The target is a bacterial acyl carrier protein, a small helical protein that carries growing acyl chains during biosynthesis. The site is a mostly helical surface with hydrophobic side chains at its center and acidic ones along its edge.

Target sequence: MTREEIYERVNDVFRDVFDDDSITVTDETTAEDIEGWDSLEHVSLMMAIGTEFGIKIPLNKVNSMQNVGEMVDFIAETC

The starting binder is a nanobody (VHH): QVQLQESGGGLVQAGGSLRLSCAASGSILSDSIDGWYRQAPGKQRELVAAILSAGRLNYANSVKGRFTISRDNAANTVYLQMNSLKPEDTAVYYCNVIRRDSDGKVPEYWGQGTQVTVSS

The two are predicted to dock like this:
Amino acid sequence: MTREEIYERVNDVFRDVFDDDSITVTDETTAEDIEGWDSLEHVSLMMAIGTEFGIKIPLNKVNSMQNVGEMVDFIAETC
Amino acid sequence: QVQLQESGGGLVQAGGSLRLSCAASGSILSDSIDGWYRQAPGKQRELVAAILSAGRLNYANSVKGRFTISRDNAANTVYLQMNSLKPEDTAVYYCNVIRRDSDGKVPEYWGQGTQVTVSS
């Protein structure tokens, strides 16, 4: 799965979770860039990502990710 | 601060139905992630279904169309309706709640689990 294919699916999850079809994320996207992305919503987002890709995201990874680039790196390494 | 008590497990024939309940005390189940996990012998605990913080429903592929998660806010209770049960659904089912505390952290709470056994 290419990084471009991963981003297409990640964007779909973000748009669904935040109910905002205008969201397009990049490697540098952080919680500060998206309204409503607080600690609880971060957990929701990670659960939704895990379901989308059929992977388990360990709690230590959930807690340590600083941006979407790290999320996509993990998906690429795991899928 | 949140205490969870599961009920509704038991033995059922394949094709049957069960409804699990998870009563929460100590806090209201609003602004939370509420979920059901299961663990079969020799396997890792896995997510079955969750109600995410914005109310979005999230189901494992293996249970889609058969299981329904819901919440009754007045009863402070989360339910898992399990229909068309299969022997592979046999597991201990755990209630899980994640909610924001006053410090902005997101502690996680677990019930003791309830056994579901599906015989052929």
């Amino acid at each position: 799965m290419t990084r471009e294919e991963i981003y297409e699916r990640v964007n779909d999850v973000f748009r669904d979770v935040f109910d905002d079809d205008s969201i397009t994320v990049t490697d540098e996207t952080t919680a500060e860039d998206i309204e409503g992305w607080d600690s609880l919503e971060h957990v929701s987002l990670m659960m939704a990502i895990g379901t989308e890709f059929g992977i388990k995201i360990p709690l230590n990874k959930v807690n340590s990710m600083q941006n979407v680039g790290e999320m996509v790196d993990f998906i690429a390494e795991t899928c | 601060q949140v205490q969870l008590q599961e009920s509704g497990g038991g033995l059922v024939q394949a094709g049957g139905s069960l409804r699990l309940s998870c009563a929460a005390s100590g806090s209201i189940l609003s602004d939370s992630i509420d979920g059901w996990y299961r663990q079969a012998p020799g396997k890792q605990r896995e997510l079955v279904a969750a109600i995410l913080s914005a109310g979005r429903l999230n189901y494992a592929n293996s249970v889609k169309g058969r299981f329904t998660i819901s919440r009754d806010n007045a009863a402070n209770t989360v339910y898992l309706q399990m229909n068309s049960l299969k022997p592979e659904d046999t597991a201990v089912y755990y209630c899980n709640v994640i909610r924001r505390d006053s410090d902005g952290k997101v502690p996680e709470y677990w019930g003791q689990g309830t056994q579901v056994t599906v015989s052929s």

Residues are numbered sequentially along each chain, not by an antibody scheme. All structures and binding effects described here are computed, and none is measured in the laboratory.

At the outset, binder I33, L47 and L52 cover a patch formed by target L40, V43, S44 and M47. Binder S53 hydrogen-bonds to target E41 and S44, while binder R56 and R100 form salt bridges with target D16 and D38, respectively. Each candidate adds one mutation to the current lead, initially this design.

The first candidate carries A54R in CDR2, where alanine only grazes target E41. With this mutation, the binder's predicted affinity climbs. R54 lies against target F18 and E41, although framework Q44 loses its hydrogen bond to target K56. A long, positive side chain probably suits a spot beside both an aromatic ring and a carboxylate. A54R enters the current lead.

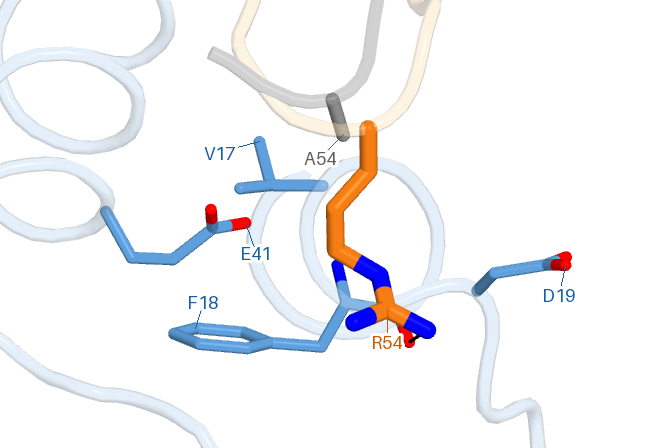
A54R beside target V17, F18, D19 and E41, with the old side chain gray, the new one orange and target residues blue. Each close-up shows one of several predicted models, with close polar atoms joined by dashes; the description keeps to bonds found in a majority of the models.

I98L alters a CDR3 residue that brushes target L40 and V43. Computed affinity, with the current lead as reference, is maintained. Leucine makes the same faint contacts, suggesting that a hydrophobe of equal size can substitute, though binder R54 comes off target F18. I98 is kept.

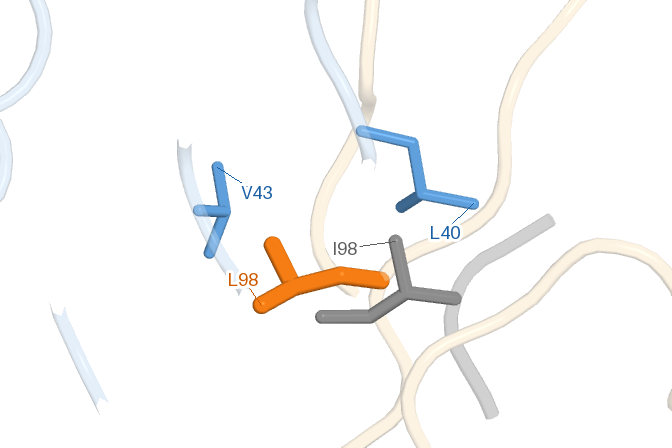
I98L with target L40 and V43.

The V106L candidate lengthens a CDR3 side chain resting on target S39 and L40. It is predicted to be the stronger binder. Leucine keeps both partners and may fill the space more fully. Elsewhere, binder R100 trades packing on target L40 for a hydrogen bond to S39, binder R56 gains a hydrogen bond to the target D16 backbone, and binder R54 leaves target F18, so the benefit may be partly indirect. V106L is carried forward.

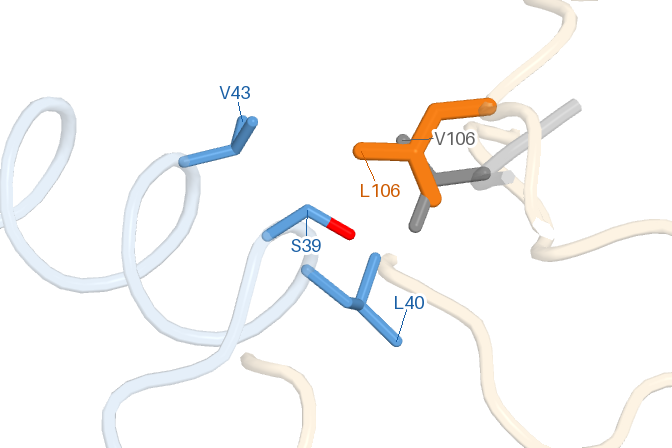
V106L with target S39, L40 and V43.

S53P replaces a CDR2 serine that touches target L40 and hydrogen-bonds to E41 and S44, with a backbone bond to the latter as well. The target is expected to find this candidate a looser partner. Proline contacts all three residues but makes none of those bonds, and binder R54 shifts from target E41 to the V17 backbone. Proline has no amide hydrogen and restricts the loop, which may explain the cost. S53 stays.

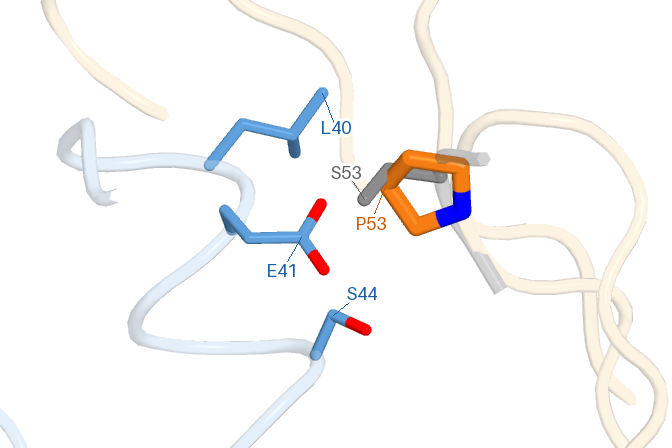
S53P with target L40, E41 and S44.

Y59F removes the hydroxyl from a CDR2 tyrosine in marginal contact with target T51. In the model, the candidate binds as strongly as the current lead. Phenylalanine is just as peripheral, so the hydroxyl appears to contribute little. The mutation is not adopted.

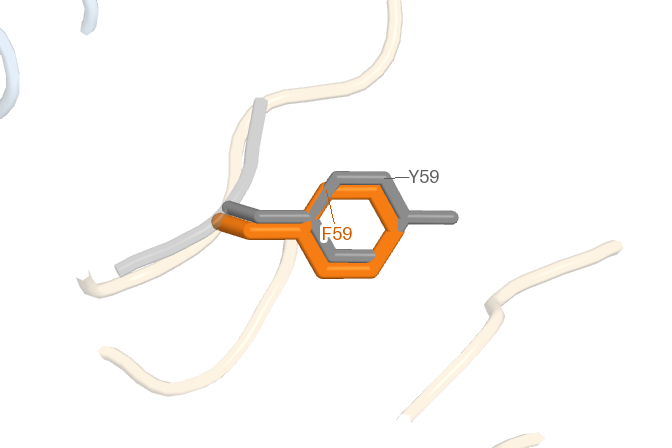
Y59F, with no target residue near enough to be drawn.

I98V shortens the CDR3 isoleucine that skims target L40 and V43. Predicted affinity drops sharply. Valine does pack against V43, but the wider interface rearranges: binder Y37 and E108 engage target K56 as binder R45 releases it, binder R54 loses its packing on target E41, and binder R56 moves from target D16 toward the V17 backbone. The smaller residue may let the nanobody settle less favorably, and I98 remains.

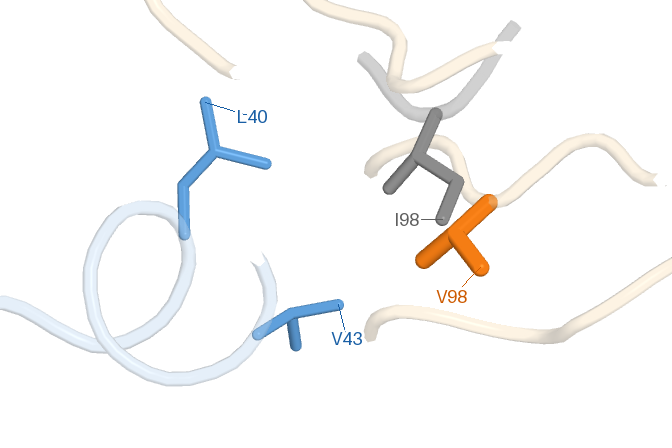
I98V with target L40 and V43.

R56F exchanges a CDR2 arginine that lies on target D16, hydrogen-bonds to its backbone and forms salt bridges with D16 and D19. Modelled affinity increases relative to the current lead. Phenylalanine retains only the packing on D16, while binder R54 regains target F18. Exposed salt bridges often yield little net energy, and a rigid ring may cover this edge at lower cost. R56F joins the current lead.

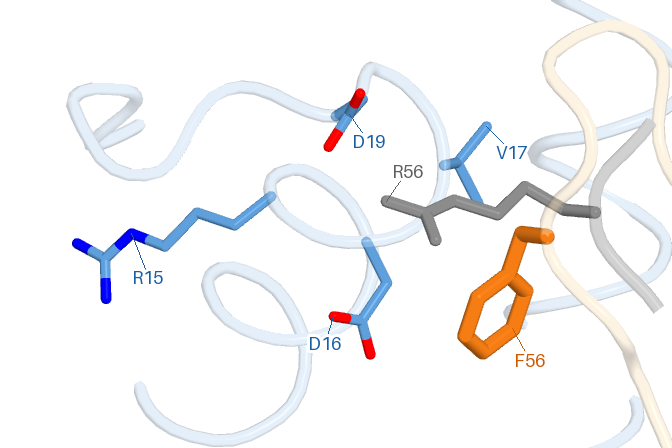
R56F with target R15, D16, V17 and D19.

The I98E candidate puts an acid in place of the isoleucine lightly touching target L40 and V43. It is predicted to be the weaker binder. Glutamate lies against V43, and binder R100 loses its hydrogen bond to target S39. A charge is probably unwelcome beside this hydrophobic patch, and the mutation is dropped.

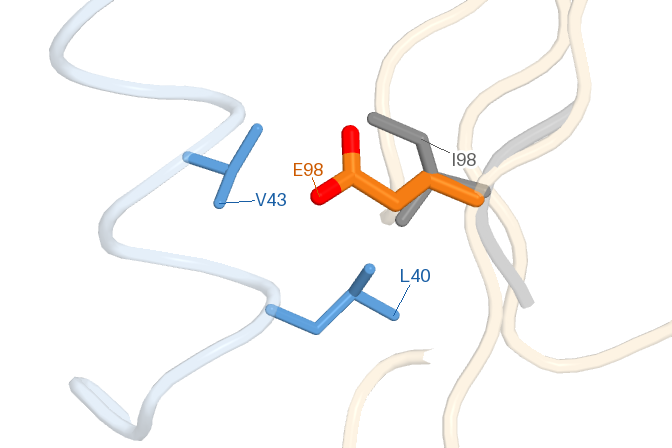
I98E with target L40 and V43.

S32A removes the hydroxyl from a CDR1 serine at the fringe of target L40. The calculation makes this candidate a looser partner for the target. Alanine has the same slight contact, so the interface offers no explanation. Serine may instead support the shape of the loop, and it is retained.

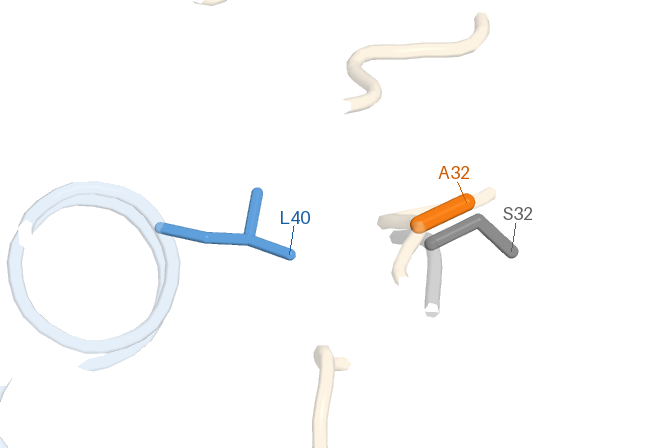
S32A with target L40.

N58L replaces a CDR2 asparagine that sits against target T51 and hydrogen-bonds to it. Predicted binding is about as strong as for the current lead. Leucine gives up the bond but spreads across target M47, A48 and T51, plausibly an even trade. N58 is kept.

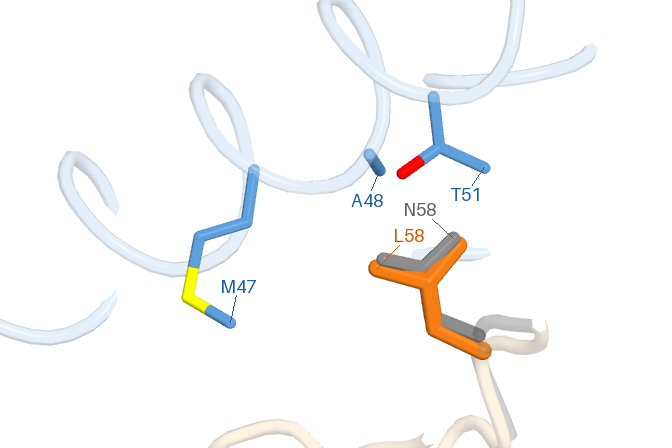
N58L with target M47, A48 and T51.

L106P changes the CDR3 leucine lying on target S39 and L40. Computed affinity is preserved. Proline holds both contacts, and binder I98 and R100 close onto target L40. R100 loses its hydrogen bond to target S39, while binder R54 gains one to the target F18 backbone. These adjustments may compensate for the shorter side chain, and the current lead is unchanged.

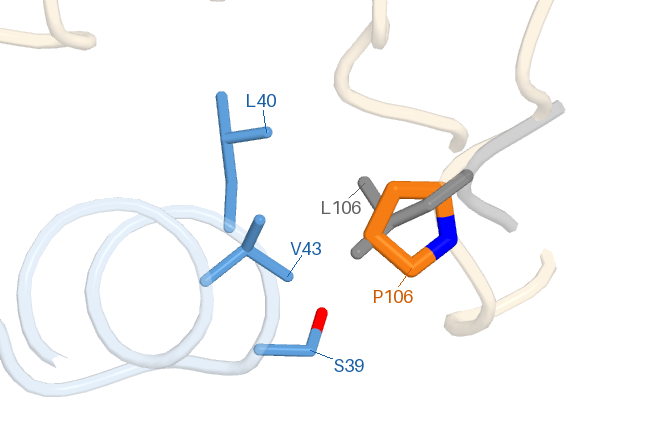
L106P with target S39, L40 and V43.

N58F substitutes an aromatic ring for the asparagine bonded to target T51. Against the current lead, predicted affinity decreases steeply. Phenylalanine touches T51 without the hydrogen bond or leucine's broader packing, and binder R54 loses a salt bridge to target E41. The ring is probably too bulky to fit well here and is not adopted.

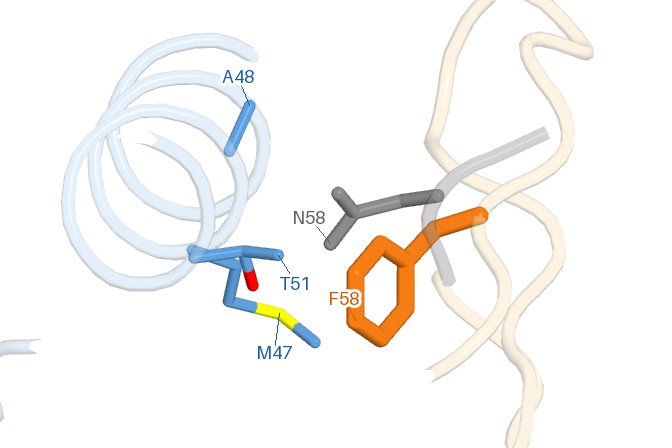
N58F with target M47, A48 and T51.

The S32L candidate enlarges the CDR1 serine that grazes target L40. It is modelled as much the weaker binder. Leucine gains no further contact, and the size of the loss is unexplained. Together with S32A, this suggests that the loop prefers a small polar residue, so S32 stays.

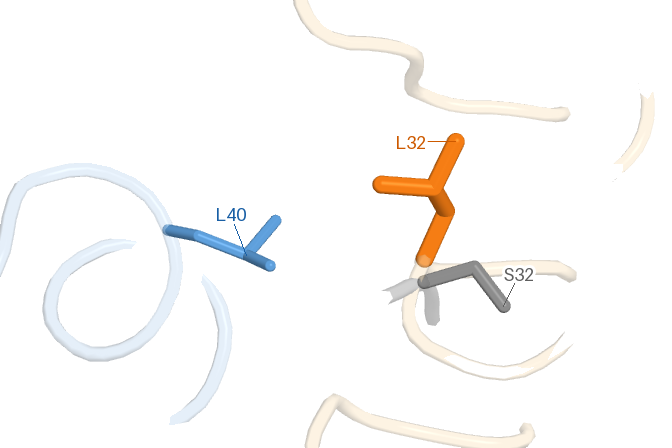
S32L with target L40.

S53G strips the side chain from the serine that touches target L40 and bonds to E41 and S44. The target is expected to find an essentially unchanged partner. Glycine keeps only the backbone hydrogen bond to S44, and binder R54 exchanges its salt bridge with target E41 for a backbone hydrogen bond. Given the proline result, the backbone at position 53 seems to matter more than the hydroxyl. The current lead stands.

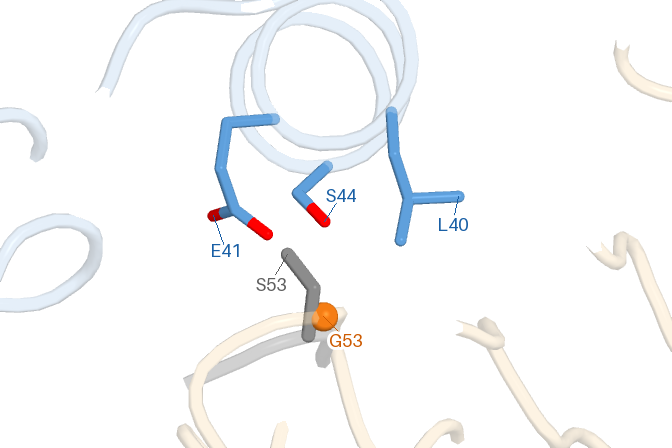
S53G with target L40, E41 and S44.

L52K introduces a charge at a CDR2 leucine seated on target S44 and M47. The candidate is predicted to bind far less strongly than the current lead. Lysine instead meets target L40 and forms a salt bridge with E41. In the altered pose, binder F56 reaches target S44 and binder N58 the target M47 backbone, while binder S53 loses L40, E41 and its backbone bond to S44. The salt bridge apparently cannot repay the disrupted core, and L52 is retained.

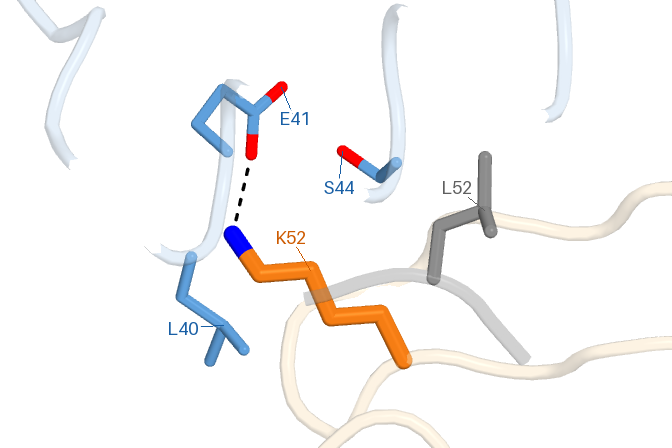
L52K with target L40, E41 and S44, the old binder being superimposed on the new pose.

I33R replaces the CDR1 isoleucine that spans target L40, V43, S44 and M47. Predicted affinity falls heavily. No reliable bound arrangement emerges, so new contacts cannot be assigned. A long, charged side chain probably cannot be accommodated on this largely nonpolar patch. I33 stays.

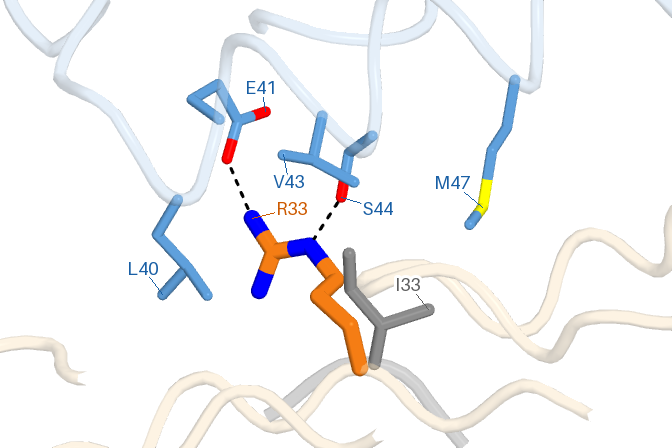
I33R with target L40, E41, V43, S44 and M47.

The best design overall combines A54R, R56F and V106L. It is predicted to bind far better than the starting nanobody, and its interface is modelled with confidence.

Final sequence: QVQLQESGGGLVQAGGSLRLSCAASGSILSDSIDGWYRQAPGKQRELVAAILSRGFLNYANSVKGRFTISRDNAANTVYLQMNSLKPEDTAVYYCNVIRRDSDGKLPEYWGQGTQVTVSS

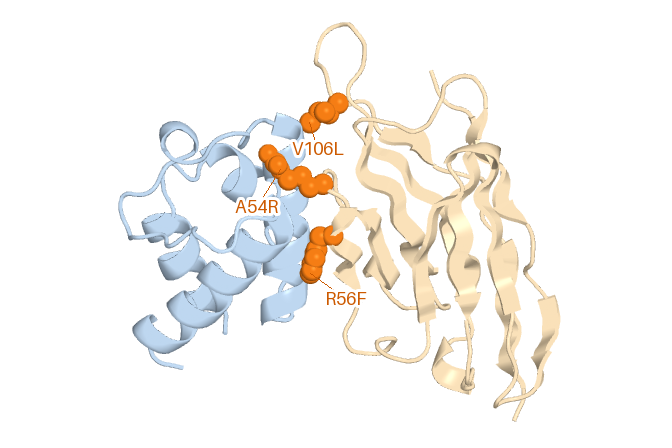
The final complex, with the target pale blue, the binder pale orange and side chains that differ from the start as orange spheres.

For this target, the predictions favor a hydrophobic center, with binder I33, L47 and L52 covering target L40, V43, S44 and M47. Beside it they favor serine or glycine at binder position 53, preserving the backbone hydrogen bond to target S44, and leucine or proline at 106, over target S39 and L40. At the acidic edge, binder R54 suits target F18 and E41, and binder R100 pairs with target D38, yet phenylalanine is preferred to arginine at binder position 56, against target D16. Binder position 58 accepts asparagine or leucine near target T51, position 98 isoleucine or leucine, and position 59 tyrosine or phenylalanine. The predictions disfavor positive charges at binder positions 33 and 52, proline at 53, phenylalanine at 58, valine or glutamate at 98, and alanine or leucine in place of S32.